# Side-chain swaps in a nanobody against a DUF2867 protein

The target was a DUF2867 domain-containing protein from Actinomycetes.

Target sequence: MADPDYTDLFILPTDATSAGTPHQWARAALDDVAGRAGQFIWRVLLGLRLSSRRSPTHIAGWPIVGSGENWLVLQARSWMLTGNLVIYVDATQCALATVIRYDRRIAEPIWNTLSAKHRSLAPALLRDAWAVVHH

Starting nanobody, numbered sequentially along the chain: EVQLVESGGGLVQAGGSLRLSCAASGRRFLIVAMGWFRQAPGKERTFVARIRPFFPETYYADSVKGRFTISRDNAKNTVYLQMNSLKPEDTAIYYCAALVLRAGGKSQIYWGQGTQVTVSS

Predicted complex (target, then binder):
């Protein structure tokens, strides 16, 4: 992948007795917490091409393009940008990184608008996902 | 802060092999790129190899292509440099470098202390 045009990282501290798998965290954050509002942002506002079927190779419609014991990478493309979500989980934290490449110039102002909202909501997203993983 | 610790350097005869390791430790970070530079005595530090751990893209200096292989273990925040068919001109201090993303989107380059590789004839 070429150098990204946008990156961010949000971290929720956790403890070793409550650490989940990266897949559990991703499902909690993207399916359970983000829910229909997340799907609208991704599919409609960003135009990301996501799967409509549940499958073991996708989370919330996002293809899994890389994984290991404590990490997961989701990638989806739209007509204007390529979005990547990196979930990294260890004994003390769950980290979510968003990594975007603009495939067309117009993606920049659109994502600049949406990324401010994304950054404001991401801490609560992780906190609420923690509650889901531990129930 | 993030610390990078190299290991695996040493003395080896020409034609031999060595495997360098670089482990990143610390809290609240994600590595977005990691790699190796080397510095021979009296020379400038030069690029050797780089990997993007979560987007498995690798880049090599022309002088090491086909002989060196960079790889990673994301679970351990570690990269490896397998150095085969070593030549005396590979003699240098090898430095690990990592481009580290921290919370709030700020990124910074961290450097290791370096590990000596010496290739004798």
């Amino acid at each position: 992948m070429a150098d990204p045009d946008y990156t961010d990282l949000f971290i929720l501290p956790t403890d070793a007795t409550s650490a989940g798998t990266p897949h559990q965290w991703a499902r909690a954050a993207l399916d359970d917490v983000a829910g229909r509002a997340g799907q609208f942002i991704w599919r409609v506002l960003l135009g990301l091409r996501l799967s409509s079927r549940r499958s073991p190779t996708h989370i919330a419609g996002w293809p899994i393009v890389g994984s290991g014991e404590n990490w997961l990478v989701l990638q989806a493309r739209s007509w204007m940008l390529t979005g990547n979500l990196v979930i990294y989980v260890d004994a003390t934290q769950c980290a979510l990184a968003t990594v975007i490449r603009y495939d067309r110039r117009i993606a920049e102002p659109i994502w600049n608008t949406l990324s401010a909202k994304h950054r404001s909501l991401a801490p609560a997203l992780l906190r609420d996902a923690w509650a889901v993983v531990h129930h | 802060e993030v610390q990078l610790v190299e290991s695996g350097g040493g003395l080896v005869q020409a034609g031999g092999s060595l495997r360098l390791s670089c482990a990143a430790s610390g809290r609240r970070f994600l590595i977005v790129a990691m790699g190796w530079f080397r510095q021979a005595p009296g020379k400038e530090r030069t690029f050797v190899a780089r990997i993007r751990p979560f987007f498995p893209e690798t880049y090599y200096a022309d002088s090491v292509k086909g002989r060196f292989t960079i790889s990673r273990d994301n679970a351990k925040n570690t990269v490896y440099l397998q150095m085969n068919s070593l030549k005396p001109e590979d003699t240098a201090i090898y430095y690990c470098a990592a481009l580290v993303l921290r919370a709030g989107g700020k990124s910074q380059i961290y450097w290791g202390q370096g590990t000596q590789v010496t290739v004798s004839s």

All structures and outcomes here were predicted computationally, and none was tested by experiment.

## p.Arg52Glu

The swap p.Arg52Glu, in the binder's CDR2, left computed binding about the same. Arg52 had formed a salt bridge with target Asp3, whereas Glu52 lay against target Met1 and hydrogen-bonded to its backbone. Binder Glu57 lost its packing against Met1, and binder Arg28 lost a backbone hydrogen bond to target Gln93. Since even a charge reversal was tolerated, the salt bridge appeared dispensable. The starting design remained the incumbent, the best design so far.

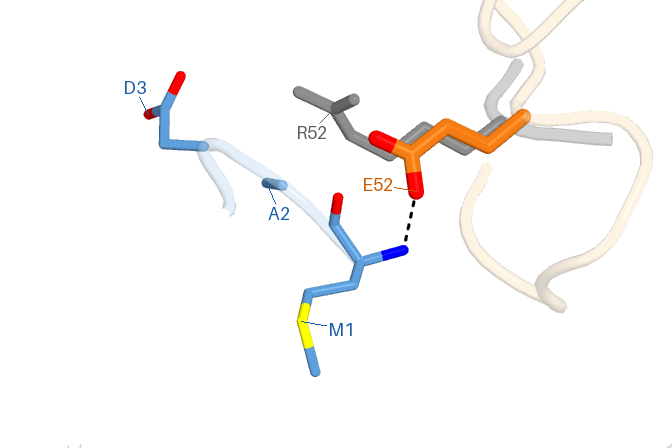
The p.Arg52Glu swap, with the old side chain in gray, the new one in orange, and target Met1, Ala2 and Asp3 in blue. Dashes in these pictures mark polar contacts in a single prediction; the text counts only contacts that most of the models share.

## p.Phe29Tyr

In CDR1, p.Phe29Tyr had a neutral predicted effect. Both rings only grazed target Leu9, Ile11 and Gln93, so the added hydroxyl probably had little to engage. Phe29 was retained.

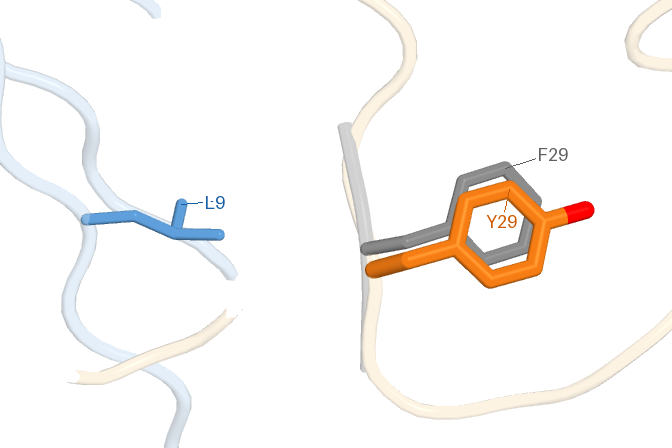
The p.Phe29Tyr swap beside target Leu9.

## p.Gly105Ser

The CDR3 swap p.Gly105Ser was expected neither to help nor to hurt. Neither residue made lasting contact with the target. The backbone hydrogen bond from binder Arg28 to target Gln93 disappeared again, at no evident cost, and the incumbent stood.

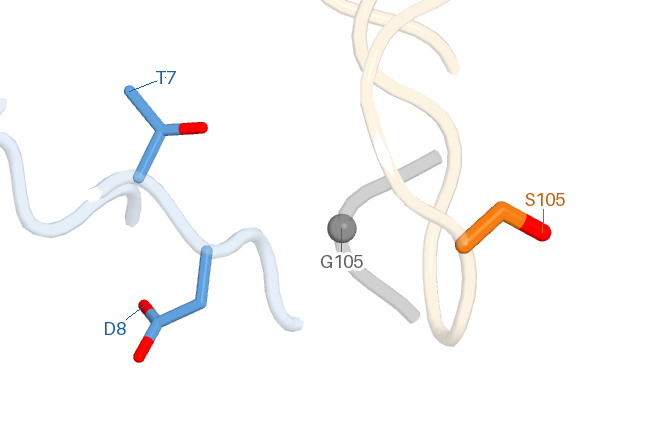
The p.Gly105Ser swap with target Thr7 and Asp8.

## p.Gly105Met

With p.Gly105Met at the same position, computed binding again held about level. A long hydrophobic side chain generally needs a surface to cover in order to contribute, and methionine found no consistent partner on the target. Glycine stayed.

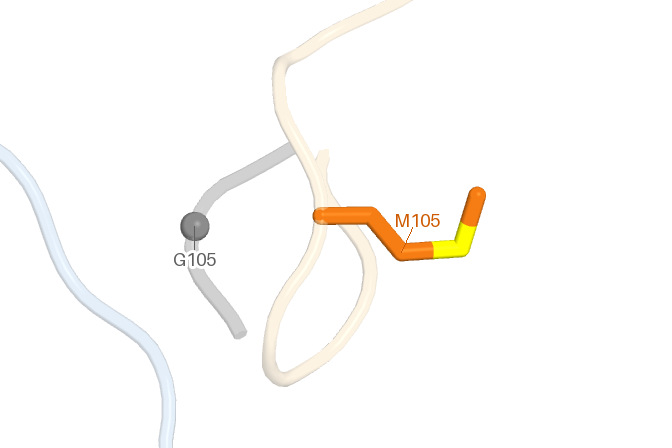
The p.Gly105Met swap, with the old binder superimposed on the new pose and no target residue near enough to draw.

## p.Phe55Leu

The variant carrying p.Phe55Leu in CDR2 was predicted to bind more weakly. Phe55 had rested against target Met1, Asn84 and Val99, but leucine kept only Asn84. The smaller, branched side chain probably covered less of this surface than the flat ring. Binder Arg28 also lost its backbone bond to target Gln93, although that loss had been harmless before. The swap was discarded.

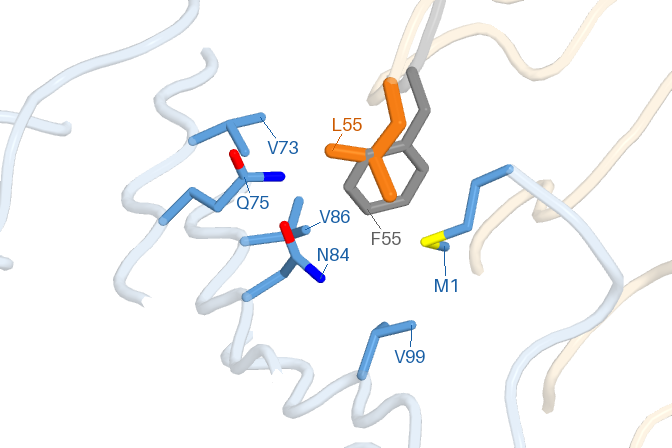
The p.Phe55Leu swap among target Met1, Val73, Gln75, Asn84, Val86 and Val99.

## p.Phe29Lys

Placing a charge in CDR1 with p.Phe29Lys made little difference to predicted binding. Where phenylalanine had brushed target Leu9, Ile11 and Gln93, Lys29 made a backbone hydrogen bond to Gln93. Together with the tyrosine result, this suggested a tolerant position at the rim of the interface. The incumbent was unchanged.

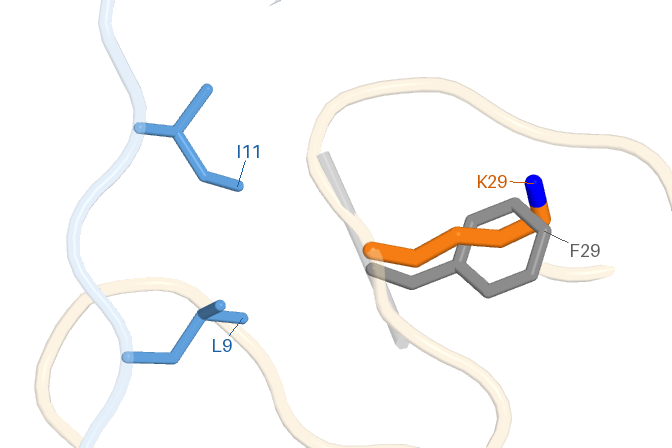
The p.Phe29Lys swap near target Leu9 and Ile11.

## p.Phe55Arg

Computed binding went down sharply with p.Phe55Arg in CDR2. The variant could not be placed reliably on the target, so its contacts were unknown. A plausible cause was the cost of burying a charge where the ring had met target Asn84 and the nonpolar Met1 and Val99. Phe55 remained.

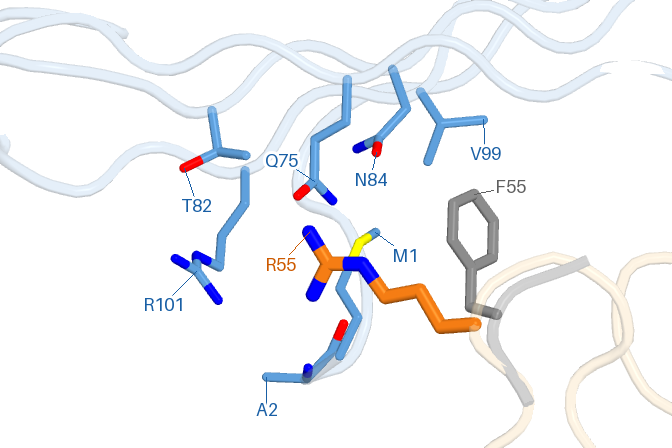
The p.Phe55Arg variant superimposed on the earlier design's pose, with target residues including Met1, Asn84, Val99 and Arg101.

## p.Arg52Lys and p.Ala103Arg

Combining p.Arg52Lys in CDR2 with p.Ala103Arg in CDR3 gave no appreciable predicted effect. Lys52, still positively charged, preserved the salt bridge to target Asp3 and hydrogen-bonded to the backbone of target Met1. Ala103 had skimmed target Leu9, and the much longer arginine merely skimmed Leu9 and Ile11. Neither swap was carried forward.

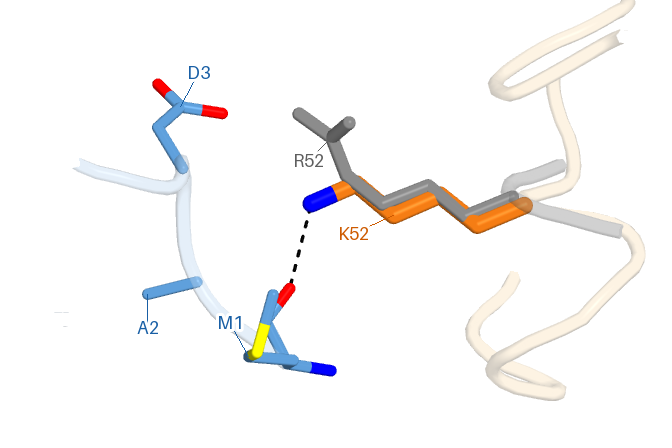
The p.Arg52Lys swap with target Met1, Ala2 and Asp3.

## p.Phe55Trp and p.Ala103Glu

Combining p.Phe55Trp in CDR2 with p.Ala103Glu in CDR3 gave a positive predicted effect. Trp55 kept the contacts with target Met1, Asn84 and Val99, extended to Val73 and Val86, and hydrogen-bonded to Asn84. Its larger ring, which carries a hydrogen-bond donor, seemed well suited to a nonpolar patch containing an asparagine.

Whereas alanine had only grazed target Leu9, Glu103 lay against target Ile11 and hydrogen-bonded to its backbone. Both swaps added contacts, so the gain could not be assigned to either alone. The double variant became the incumbent.

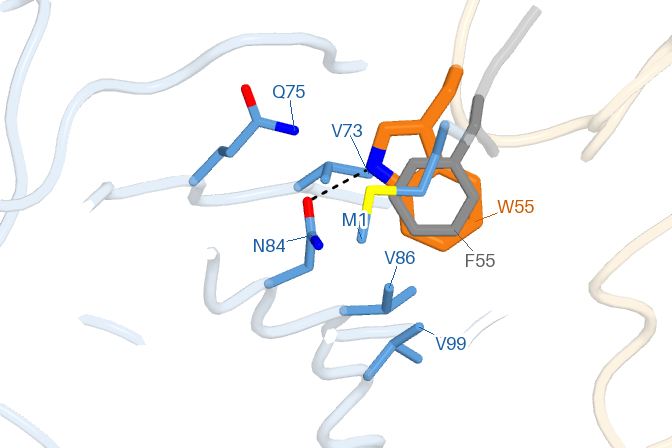
The p.Phe55Trp swap among target Met1, Val73, Gln75, Asn84, Val86 and Val99.

## p.Arg28Tyr

Against this new incumbent, p.Arg28Tyr in CDR1 was expected to hurt badly. Arg28 had leaned on target Ile11, and the tyrosine variant yielded no trustworthy bound arrangement. A rigid ring may have fitted poorly where a flexible chain had lain, but the known contact did not explain so large a loss. Arginine was kept.

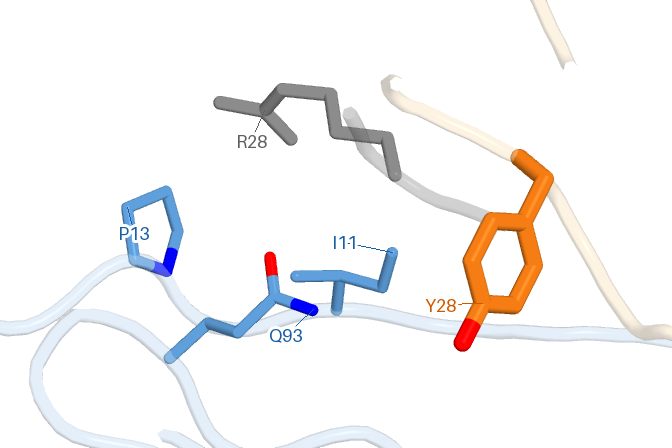
The p.Arg28Tyr variant superimposed on the earlier design's pose, with target Ile11, Pro13 and Gln93.

## p.Trp55Thr

The predicted effect of p.Trp55Thr in CDR2 was strongly negative. The binder's placement became uncertain, and threonine was probably too short to span target Met1, Val73, Asn84, Val86 and Val99 as tryptophan had. Along with the leucine and arginine results, this pointed to a need for a broad aromatic face. The incumbent kept Trp55.

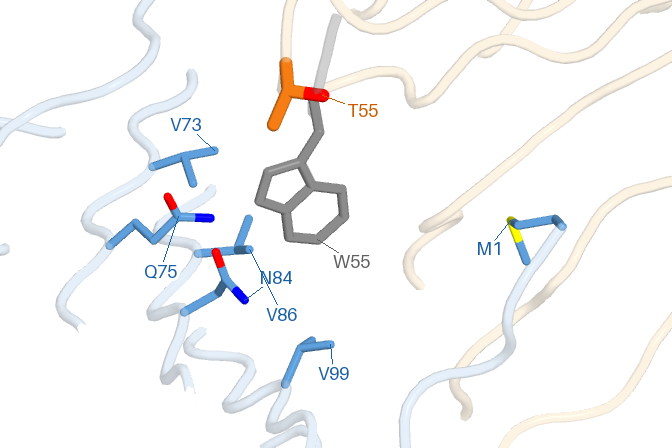
The p.Trp55Thr swap with target Met1, Val73, Gln75, Asn84, Val86 and Val99.

## p.Gly104Tyr

The CDR3 variant p.Gly104Tyr was predicted to bind about as tightly as the incumbent. Glycine had made only glancing contact with target Leu9, while tyrosine settled against target Phe10. The new aromatic contact brought no clear benefit, a reminder that an added contact need not be a net gain. The swap was not adopted.

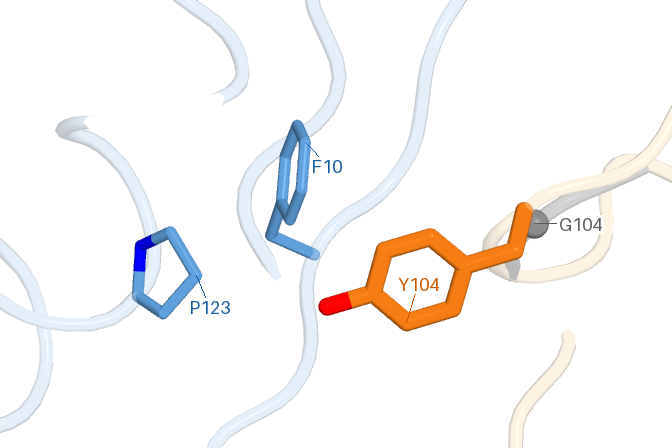
The p.Gly104Tyr swap near target Phe10 and Pro123.

## p.Leu30Phe and p.Phe54Leu

When p.Leu30Phe in CDR1 was paired with p.Phe54Leu in CDR2, computed binding went down steeply. Leu30 had nestled against target Leu9, Val86 and Tyr88, and Phe54 against target Trp71, Val73, Val86 and Tyr88. No dependable complex emerged for the variant. Both positions stayed hydrophobic, so shape probably mattered on these target strands, although either swap or both could have caused the loss. Both were dropped.

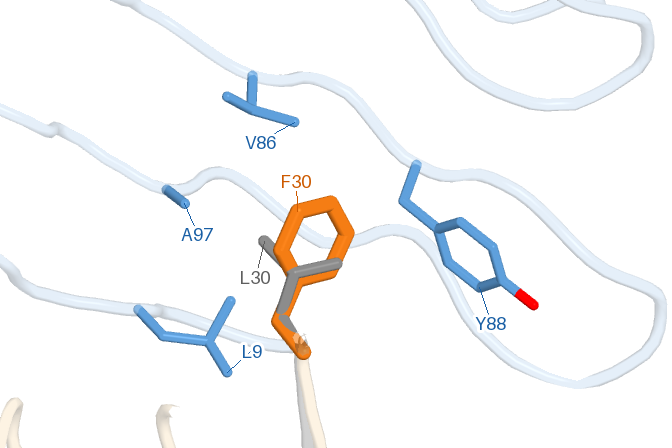
The p.Leu30Phe swap with target Leu9, Val86, Tyr88 and Ala97.

## p.Phe54His

With p.Phe54His alone in CDR2, the nanobody was predicted to bind far more weakly. Its position on the target was too uncertain to assign new contacts. Histidine is smaller and more polar than phenylalanine, and was presumably a poor match for the hydrophobic surface of target Trp71, Val73, Val86 and Tyr88. Phe54 stayed.

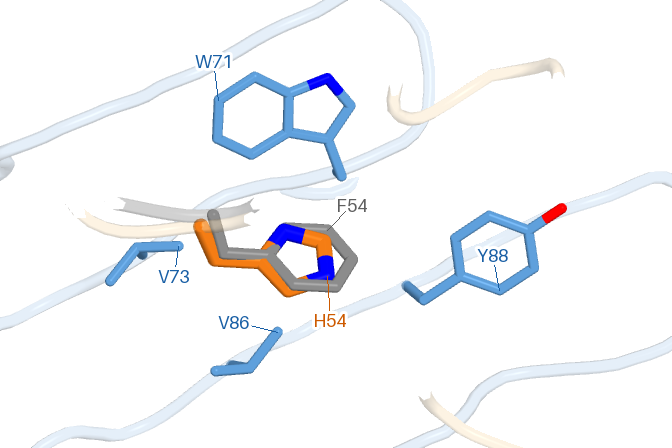
The p.Phe54His swap among target Trp71, Val73, Val86 and Tyr88.

## p.Ser107Arg

Computed binding went up with p.Ser107Arg in CDR3. Serine had made no persistent contact with the target, whereas arginine lay against target Thr7. No salt bridge appeared, so its reach may have mattered more than its charge. This variant became the incumbent, adding Arg107 to Trp55 and Glu103.

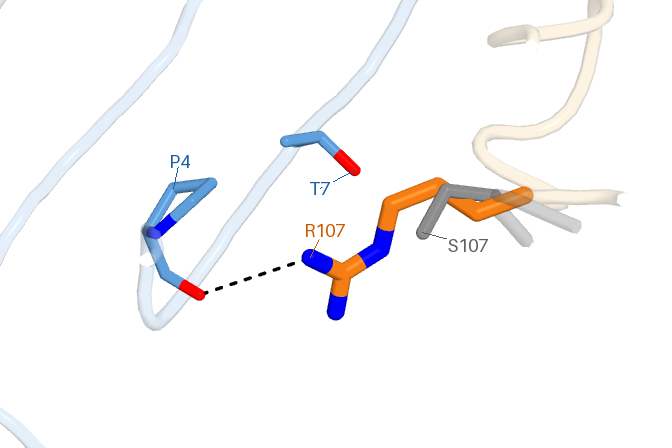
The p.Ser107Arg swap beside target Pro4 and Thr7.

## p.Leu101Ser

Also in CDR3, p.Leu101Ser had a large negative predicted effect. Leu101 had pressed against target Thr7 and Leu9, which the small, polar serine scarcely reached. Binder Arg107 lost its contact with Thr7 as well, suggesting that the leucine both covered the target strand and helped hold the loop against it. Leu101 was retained.

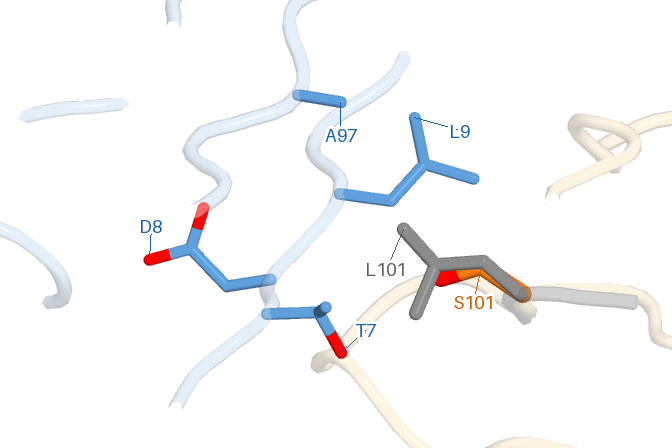
The p.Leu101Ser swap with target Thr7, Asp8, Leu9 and Ala97.

## p.Val32Leu

The CDR1 variant p.Val32Leu was predicted to bind more tightly. Valine had lacked any consistent target contact, and leucine only brushed target Thr7 and Val99, which hardly explained the gain. However, binder Gly104 acquired a backbone-to-backbone hydrogen bond with target Leu9, so the larger side chain may have acted indirectly by positioning CDR3. The swap was kept.

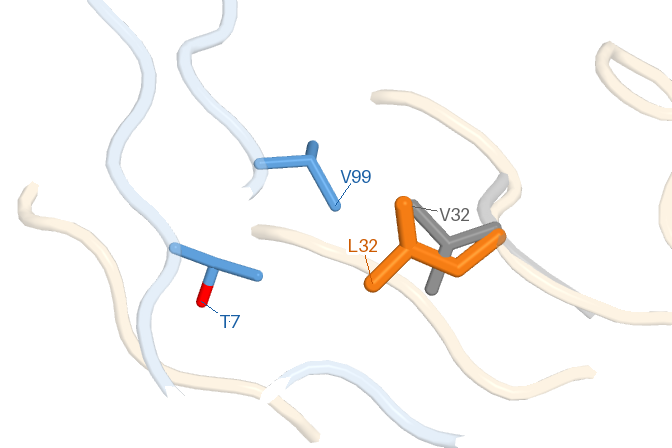
The p.Val32Leu swap near target Thr7 and Val99.

## The design with p.Val32Leu, p.Phe55Trp, p.Ala103Glu and p.Ser107Arg

This last incumbent was the best design overall. It was predicted to bind far more tightly than the starting nanobody, and its interface was modelled with confidence.

Final sequence: EVQLVESGGGLVQAGGSLRLSCAASGRRFLILAMGWFRQAPGKERTFVARIRPFWPETYYADSVKGRFTISRDNAKNTVYLQMNSLKPEDTAIYYCAALVLREGGKRQIYWGQGTQVTVSS

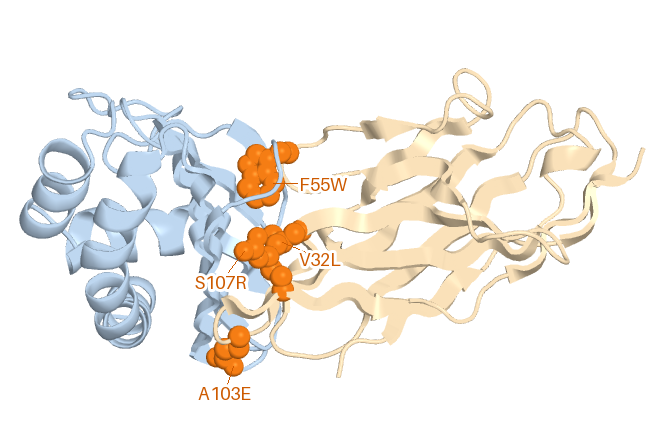
The whole final complex, with the target in pale blue, the binder in pale orange and the side chains that differ from the start as orange spheres.

## What the predictions favored for this target

The predictions favored closely fitted hydrophobic side chains on the target's strands. Binder Leu30 and Phe54 shared the surface around target Val86 and Tyr88, while binder Leu101 covered target Thr7 to Leu9. Binder position 55 appeared to need a large aromatic ring, and tryptophan there reached target Met1, Val73, Val86 and Val99 while hydrogen-bonding to Asn84.

Around this core, the favored design had long side chains, with binder Arg28 and Glu103 against target Ile11, and binder Arg107 hydrogen-bonded to target Thr7 and the backbone of Pro4. Leucine was preferred to valine at binder position 32, perhaps as support for CDR3, whose Gly104 and Gly105 backbones bonded to target Leu9 and Thr7, respectively. Binder Glu57 engaged target Met1, and framework residues Asn74, Ala75 and Asn77 hydrogen-bonded to target Tyr88, but these positions were never varied.

The swaps tried at binder positions 29, 52, 104 and 105 made little predicted difference. The changes to avoid, according to the predictions, were smaller or charged nonaromatic residues at 55, histidine at 54, serine at 101, tyrosine at 28, and the joint exchange of leucine and phenylalanine between 30 and 54.